Substitutions in a nanobody against Non-SMC mitotic condensation complex subunit 1

The nanobody covers a mostly helical surface near the C-terminal end of its target, a bacterial protein annotated as Non-SMC mitotic condensation complex subunit 1. Isoleucine and methionine side chains lie there among acidic residues and lysines. All structures and binding changes here are computed, and none is measured at the bench.

Target sequence: MNEIILKLKDKDDKAAYEYSKILRAESAESDKYLHMIPEFAGMLDDKSSYVRTRAFLLICNQARWAKDGQLAEFFDRMSALLYDSKPTVVRQCLQALHEVALYRSEMTDMIIDAVDKIDVSKYKDSISPLIEKDIKELMKVLG

Starting nanobody: QVQLQESGGGLVQPGGSLRLSCAASGTVTLDGYVGWYRQAPGKERELVASISRSNITYYAESVEGRFTISRDNVKNTLYLQMNSLKPEDTAMYYCRDHPSNSWGQGTQVTVSS

Predicted complex (target, then binder):
């Protein structure tokens, strides 16, 4: 197993989280991790919601470096997290999609279709409006 | 076979109102993500307003507070109520059904004295 993937899945969740922030910051500066999209995608179905969310965020951070098809190939697997039972997963993923919408305009219709299927009513009344706000903010970029 | 037809465009004075309609036929119901776009001469087509399957609406900043998107799922019709029209709203207006990737032919809106 790749050493980077092992660190992202570390039992010490705080250490794994801090490590993921380093990778995300480095992804803002270069294409260093672009080649790892398939390996990050392998984490999208992890039973830990923290690991699934890290994977989604890291893939989205490659959007500015990706070429046509490099993110789109994995989008069906990524979009499953938009329907996650935990609202914090959904909210973080919606926020991360802003970067994909900004840099990968060819994925706009795919994102719209996935977002349009979100059923906000399955979450508590105190949470549903927050997800609706996140969707509305993303719609501004997708337009 | 998807078919969309816009209507309700025309010539109106500044400050006036128009209501655009987009009627769907065939298998299109306009119950998913749908929107209104506009294109002025020499400019790129831009999104004006959209409404999601769960009725979350978006408006371009230039029209917010003046335009209202709505739909009637019984009539399979999308609407755009345009109030307080300005000369800069002059454009060809198109409806789009995202699930079928279908566009209407457009209806001209002209705002001038």

Residues are numbered sequentially along each chain, without an antibody numbering scheme. On the target, the site comprises D109, I112, D113 and D116, a later helical stretch with E132, I135, K136, M139 and K140, and the loop residues L142 and G143. Every substitution is made in the binder, and each mutant is compared with the incumbent, the best design up to that point.

Mutant 1. R96S changes a CDR3 arginine that forms a salt bridge with the target's D109. Predicted affinity for this variant falls sharply. The mutant has no reliable placement on the target, so its contacts cannot be read. Serine is short and neutral, and the loss of the charge pair is the likely cause.

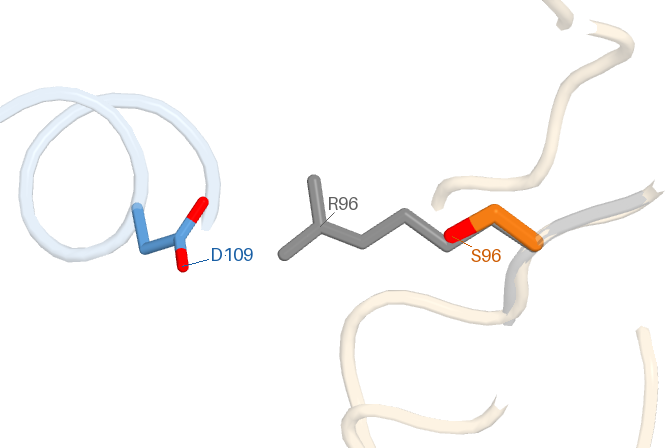
R96S beside target D109, with the variant laid onto the earlier pose, the old side chain in gray, the new one in orange and the target in blue. Each close-up shows one of several predicted models, with close polar atoms joined by dashes; the discussion ignores those that don't recur across predictions.

Mutant 2. S50G removes the side chain of a CDR2 serine that only grazes the target's M139. Upon this substitution, the complex is predicted to form far less readily. No trustworthy binding geometry emerges. So faint a contact hardly explains the loss, but glycine may loosen the backbone leading into CDR2.

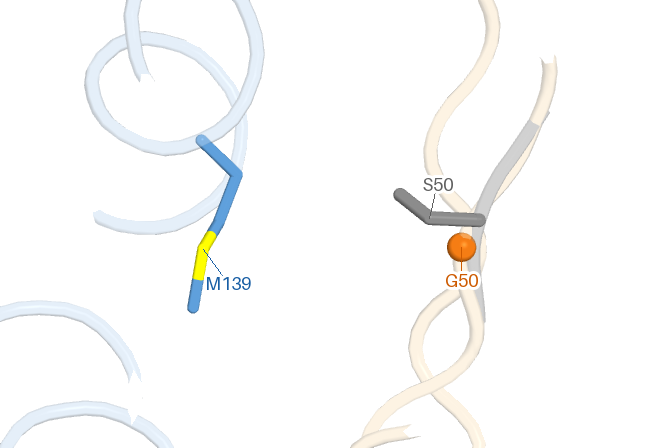
S50G with target M139.

Mutant 3. I56P replaces a CDR2 isoleucine that rests against the target's E132, I135, K136 and M139. The binder bearing it is expected to stick much worse than the incumbent, and its position on the target becomes uncertain. Proline has less reach and restricts the backbone, so it probably cannot fill the space beside I135 and M139 as isoleucine does.

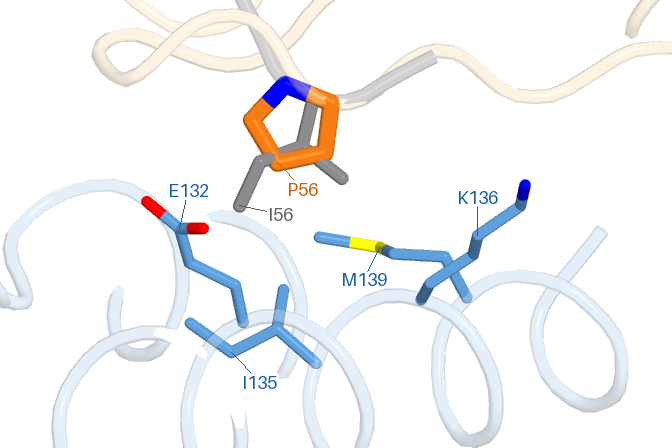
I56P with target E132, I135, K136 and M139.

Mutant 4. V34A shortens a CDR1 valine that has no lasting contact with the target. Predicted affinity goes up, and this mutant becomes the incumbent, so later mutants all carry A34. The alanine makes no persistent contact either, which leaves the gain unexplained by contacts. A smaller side chain might let the neighboring Y33 settle more favorably.

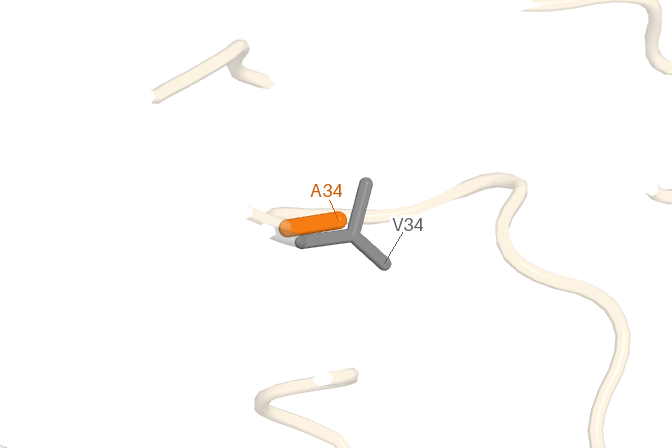
V34A, with no target residue close enough to be drawn.

Mutant 5. I56F puts an aromatic ring in place of the isoleucine lying against the target's E132, I135, K136 and M139. With this change, the modelled complex forms far less readily. The mutant finds no dependable arrangement on the target. Since both proline and phenylalanine fare badly, the spot appears to require isoleucine's size and shape as well as nonpolar character.

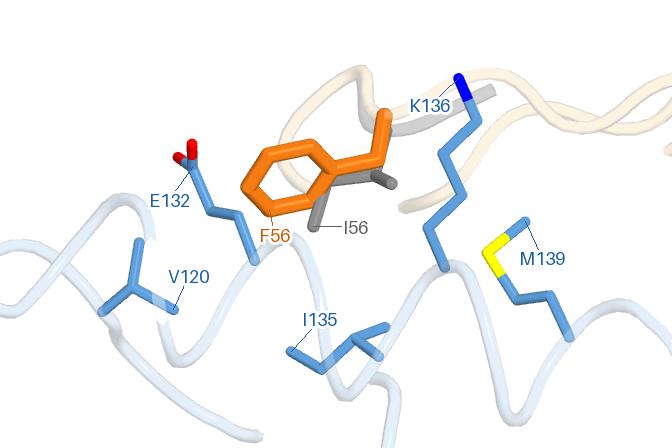
I56F, laid onto the earlier pose, with target V120, E132, I135, K136 and M139.

Mutant 6. Y33L replaces a CDR1 tyrosine that lies against the target's I112, D116 and M139 and hydrogen bonds to D116 through its own backbone. This binder is predicted to hold the target much more weakly than the incumbent does. Its docking is too uncertain to interpret. Leucine keeps the hydrophobic character but probably lacks the length and flat face needed to span I112 and M139.

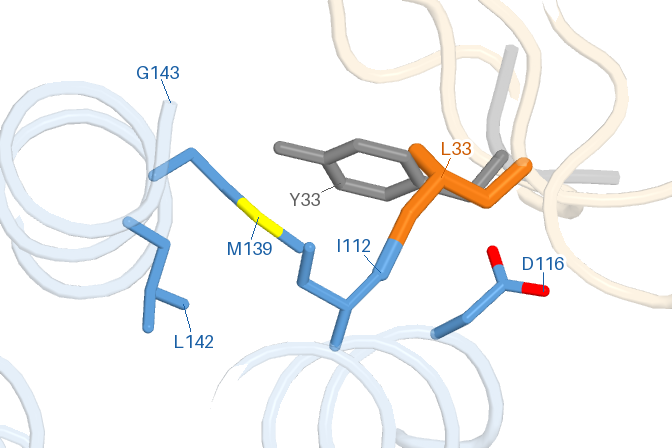
Y33L with target I112, D116, M139, L142 and G143.

Mutant 7. Y58W enlarges a CDR2 tyrosine that sits against the target's M139 and K140. Computed affinity goes down. The tryptophan touches K140 and G143 but no longer meets M139. The larger ring seems to be displaced toward the end of the target chain, giving up a useful nonpolar contact.

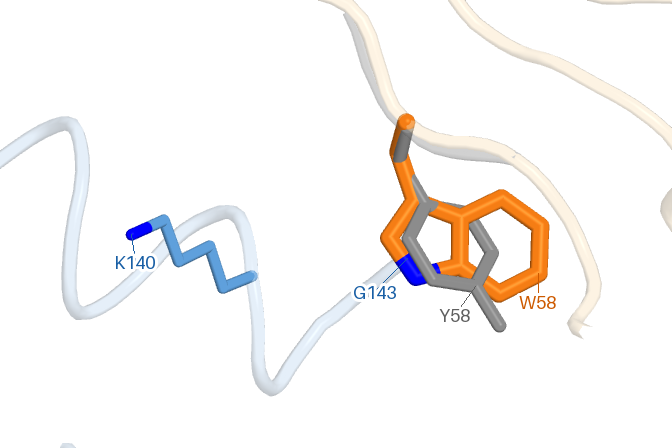
Y58W with target K140 and G143, the old binder laid onto the new pose.

Mutant 8. R53T changes a CDR2 arginine that engages the target's D116 through a salt bridge and a hydrogen bond from its own backbone. The complex is then predicted to form less readily. Threonine keeps the backbone bond and adds a side-chain hydrogen bond to D116, but the salt bridge is gone, as is the backbone bond from the binder's Y33 to D116. The neutral hydroxyl apparently compensates only in part.

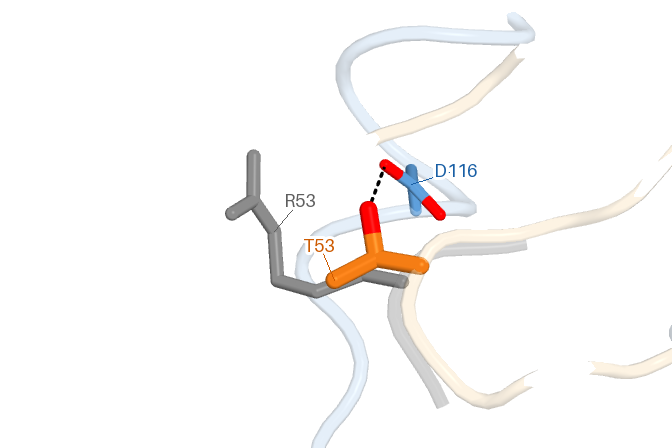
R53T with target D116.

Mutant 9. H98P replaces a CDR3 histidine that, in the incumbent, leans on the target's D109 and I112. The binder bearing it is modelled as sticking far worse. Proline still touches I112 but loses D109. Its rigid ring may also reshape this short loop and disturb the nearby R96, which would help account for so large a drop.

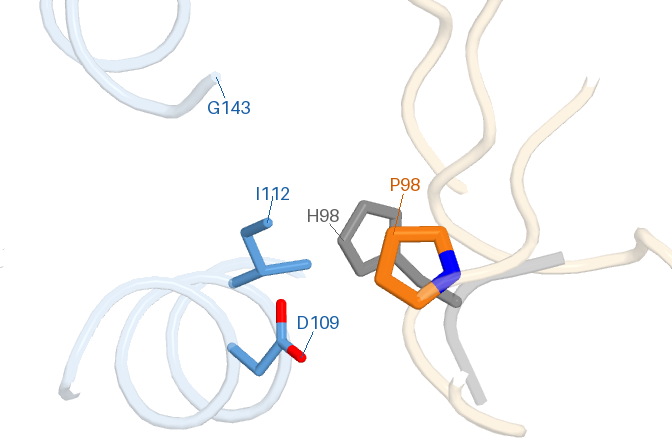
H98P with target D109, I112 and G143.

Mutant 10. Y33H puts a smaller, more polar ring where tyrosine meets the target's I112, D116 and M139. Predicted affinity drops steeply, and no well-defined complex appears. A ring alone is evidently insufficient, perhaps because histidine offers too little nonpolar surface to I112 and M139.

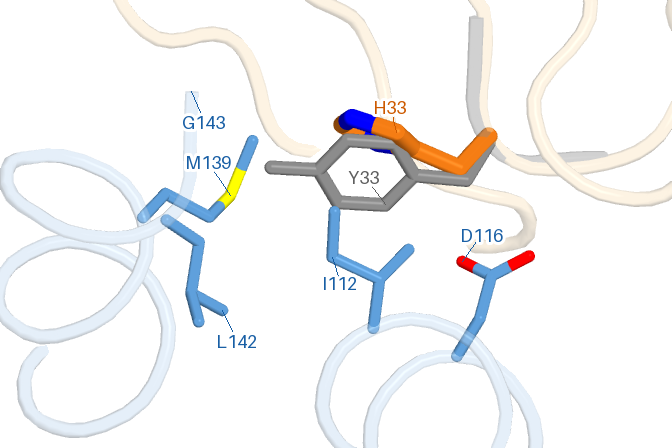
Y33H, laid onto the earlier pose, with target I112, D116, M139, L142 and G143.

Mutant 11. S50N gives an amide side chain to the position where serine brushes the target's M139. The modelled complex forms about as readily as before, and the incumbent stays. Asparagine makes a hydrogen bond to the backbone of the target's G143. That bond may simply offset the cost of fitting in a larger polar group and stripping water from it.

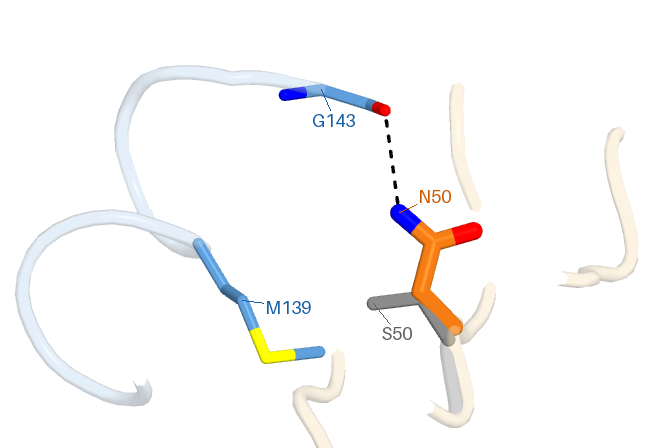
S50N with target M139 and G143.

Mutant 12. S50M swaps the same serine, in light contact with the target's M139, for a long nonpolar residue. This binder is expected to adhere far worse than the incumbent. It cannot be placed on the target with any certainty. Methionine may crowd the interface, and taken with glycine and asparagine, the result suggests that this position suits a compact polar side chain.

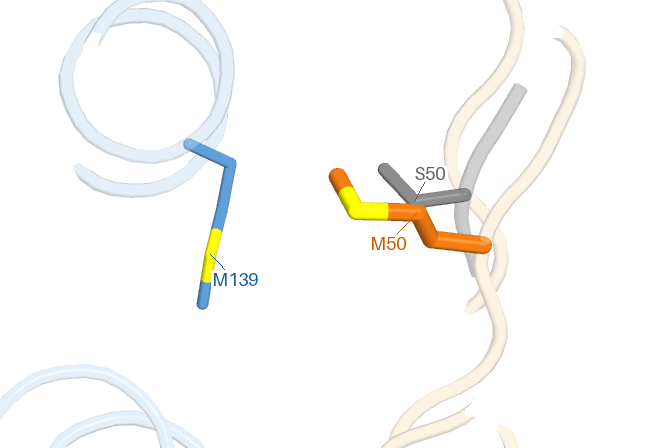
S50M with target M139.

Mutant 13. Y33R introduces a positive charge in place of the tyrosine that contacts the target's I112, D116 and M139. Computed affinity falls a long way, and the binding mode is left unresolved. Although arginine could in principle pair with D116, it is probably a poor cover for I112 and M139. Like leucine and histidine, it lacks tyrosine's broad aromatic face.

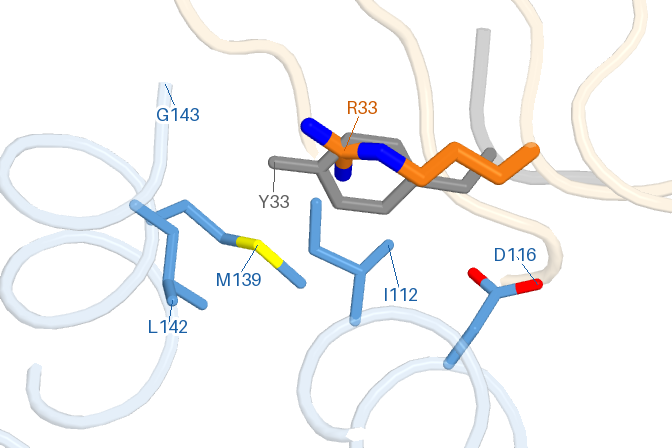
Y33R with target I112, D116, M139, L142 and G143.

Mutant 14. R53N places a neutral amide where arginine holds the target's D116 by a salt bridge and a backbone hydrogen bond. Complex formation is predicted to become much less favorable, with no credible geometry to inspect. Both neutral replacements lose ground, which points to a role for arginine's charge or reach. Threonine's hydrogen bond to D116 may be why it suffers less.

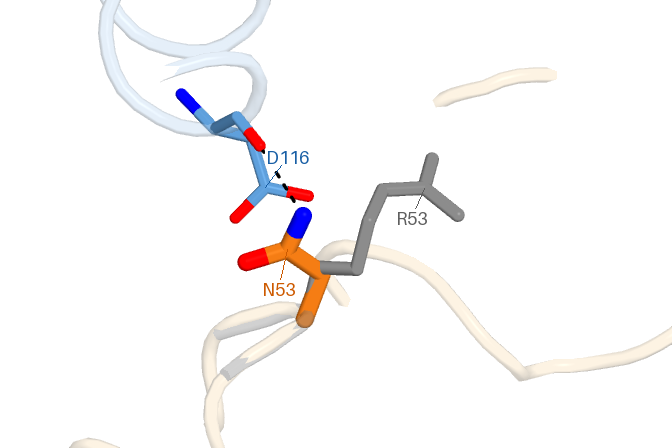
R53N with target D116.

Mutant 15. Y58S trims the tyrosine beside the target's M139 and K140 to a small hydroxyl side chain. The binder bearing it is predicted to stick far better than the incumbent, and replaces it. Serine hydrogen bonds to the target backbone at K136 and K140 and nestles against K136 and M139. The binder's framework residue E64 gains a salt bridge with K140, while the Y33 backbone bond to D116 is lost. Removing the ring probably lets the target helix come closer and frees K140 to pair with E64, an interpretation that also fits the decline with bulkier tryptophan.

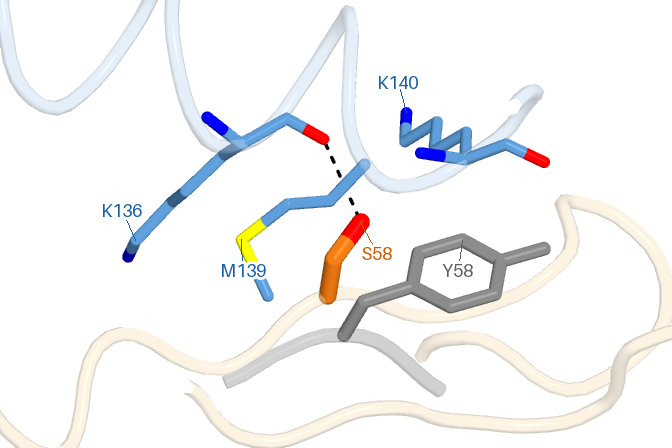
Y58S with target K136, M139 and K140.

The best design overall is V34A+Y58S. Its predicted binding is far better than that of the starting nanobody, and its interface is modelled with confidence.

Final nanobody: QVQLQESGGGLVQPGGSLRLSCAASGTVTLDGYAGWYRQAPGKERELVASISRSNITSYAESVEGRFTISRDNVKNTLYLQMNSLKPEDTAMYYCRDHPSNSWGQGTQVTVSS

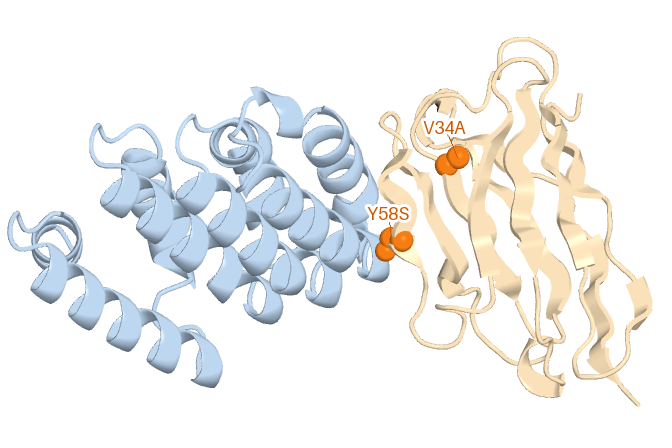
The final complex, with the target in pale blue, the binder in pale orange and the side chains changed by V34A+Y58S as orange spheres.

The predictions favor a binder that covers the target's nonpolar residues with closely fitting side chains and meets the surrounding charges with their opposites. Binder Y33 supplies a broad aromatic face for I112 and M139, and I56 a branched aliphatic group beside I135 and M139. In CDR3, R96 pairs with the target's D109, while H98 lies against D109 and I112. Arginine is also preferred at binder position 53, although the final model retains only its backbone hydrogen bond to D116.

Near the target's K136 and K140, the predictions favor a small hydrogen-bonding residue at binder position 58, accompanied by the salt bridge from E64. Framework residues Y37 and L47 meet the target's G143, and L47 also touches K140, though neither is tested by substitution. Binder position 50 accepts serine or asparagine, and alanine is preferred to valine at 34, which makes no steady contact. The changes to avoid, by these predictions, are large rings at 56 or 58, proline at 56 or 98, glycine or methionine at 50, neutral residues at 53 or 96, and leucine, histidine or arginine in place of Y33.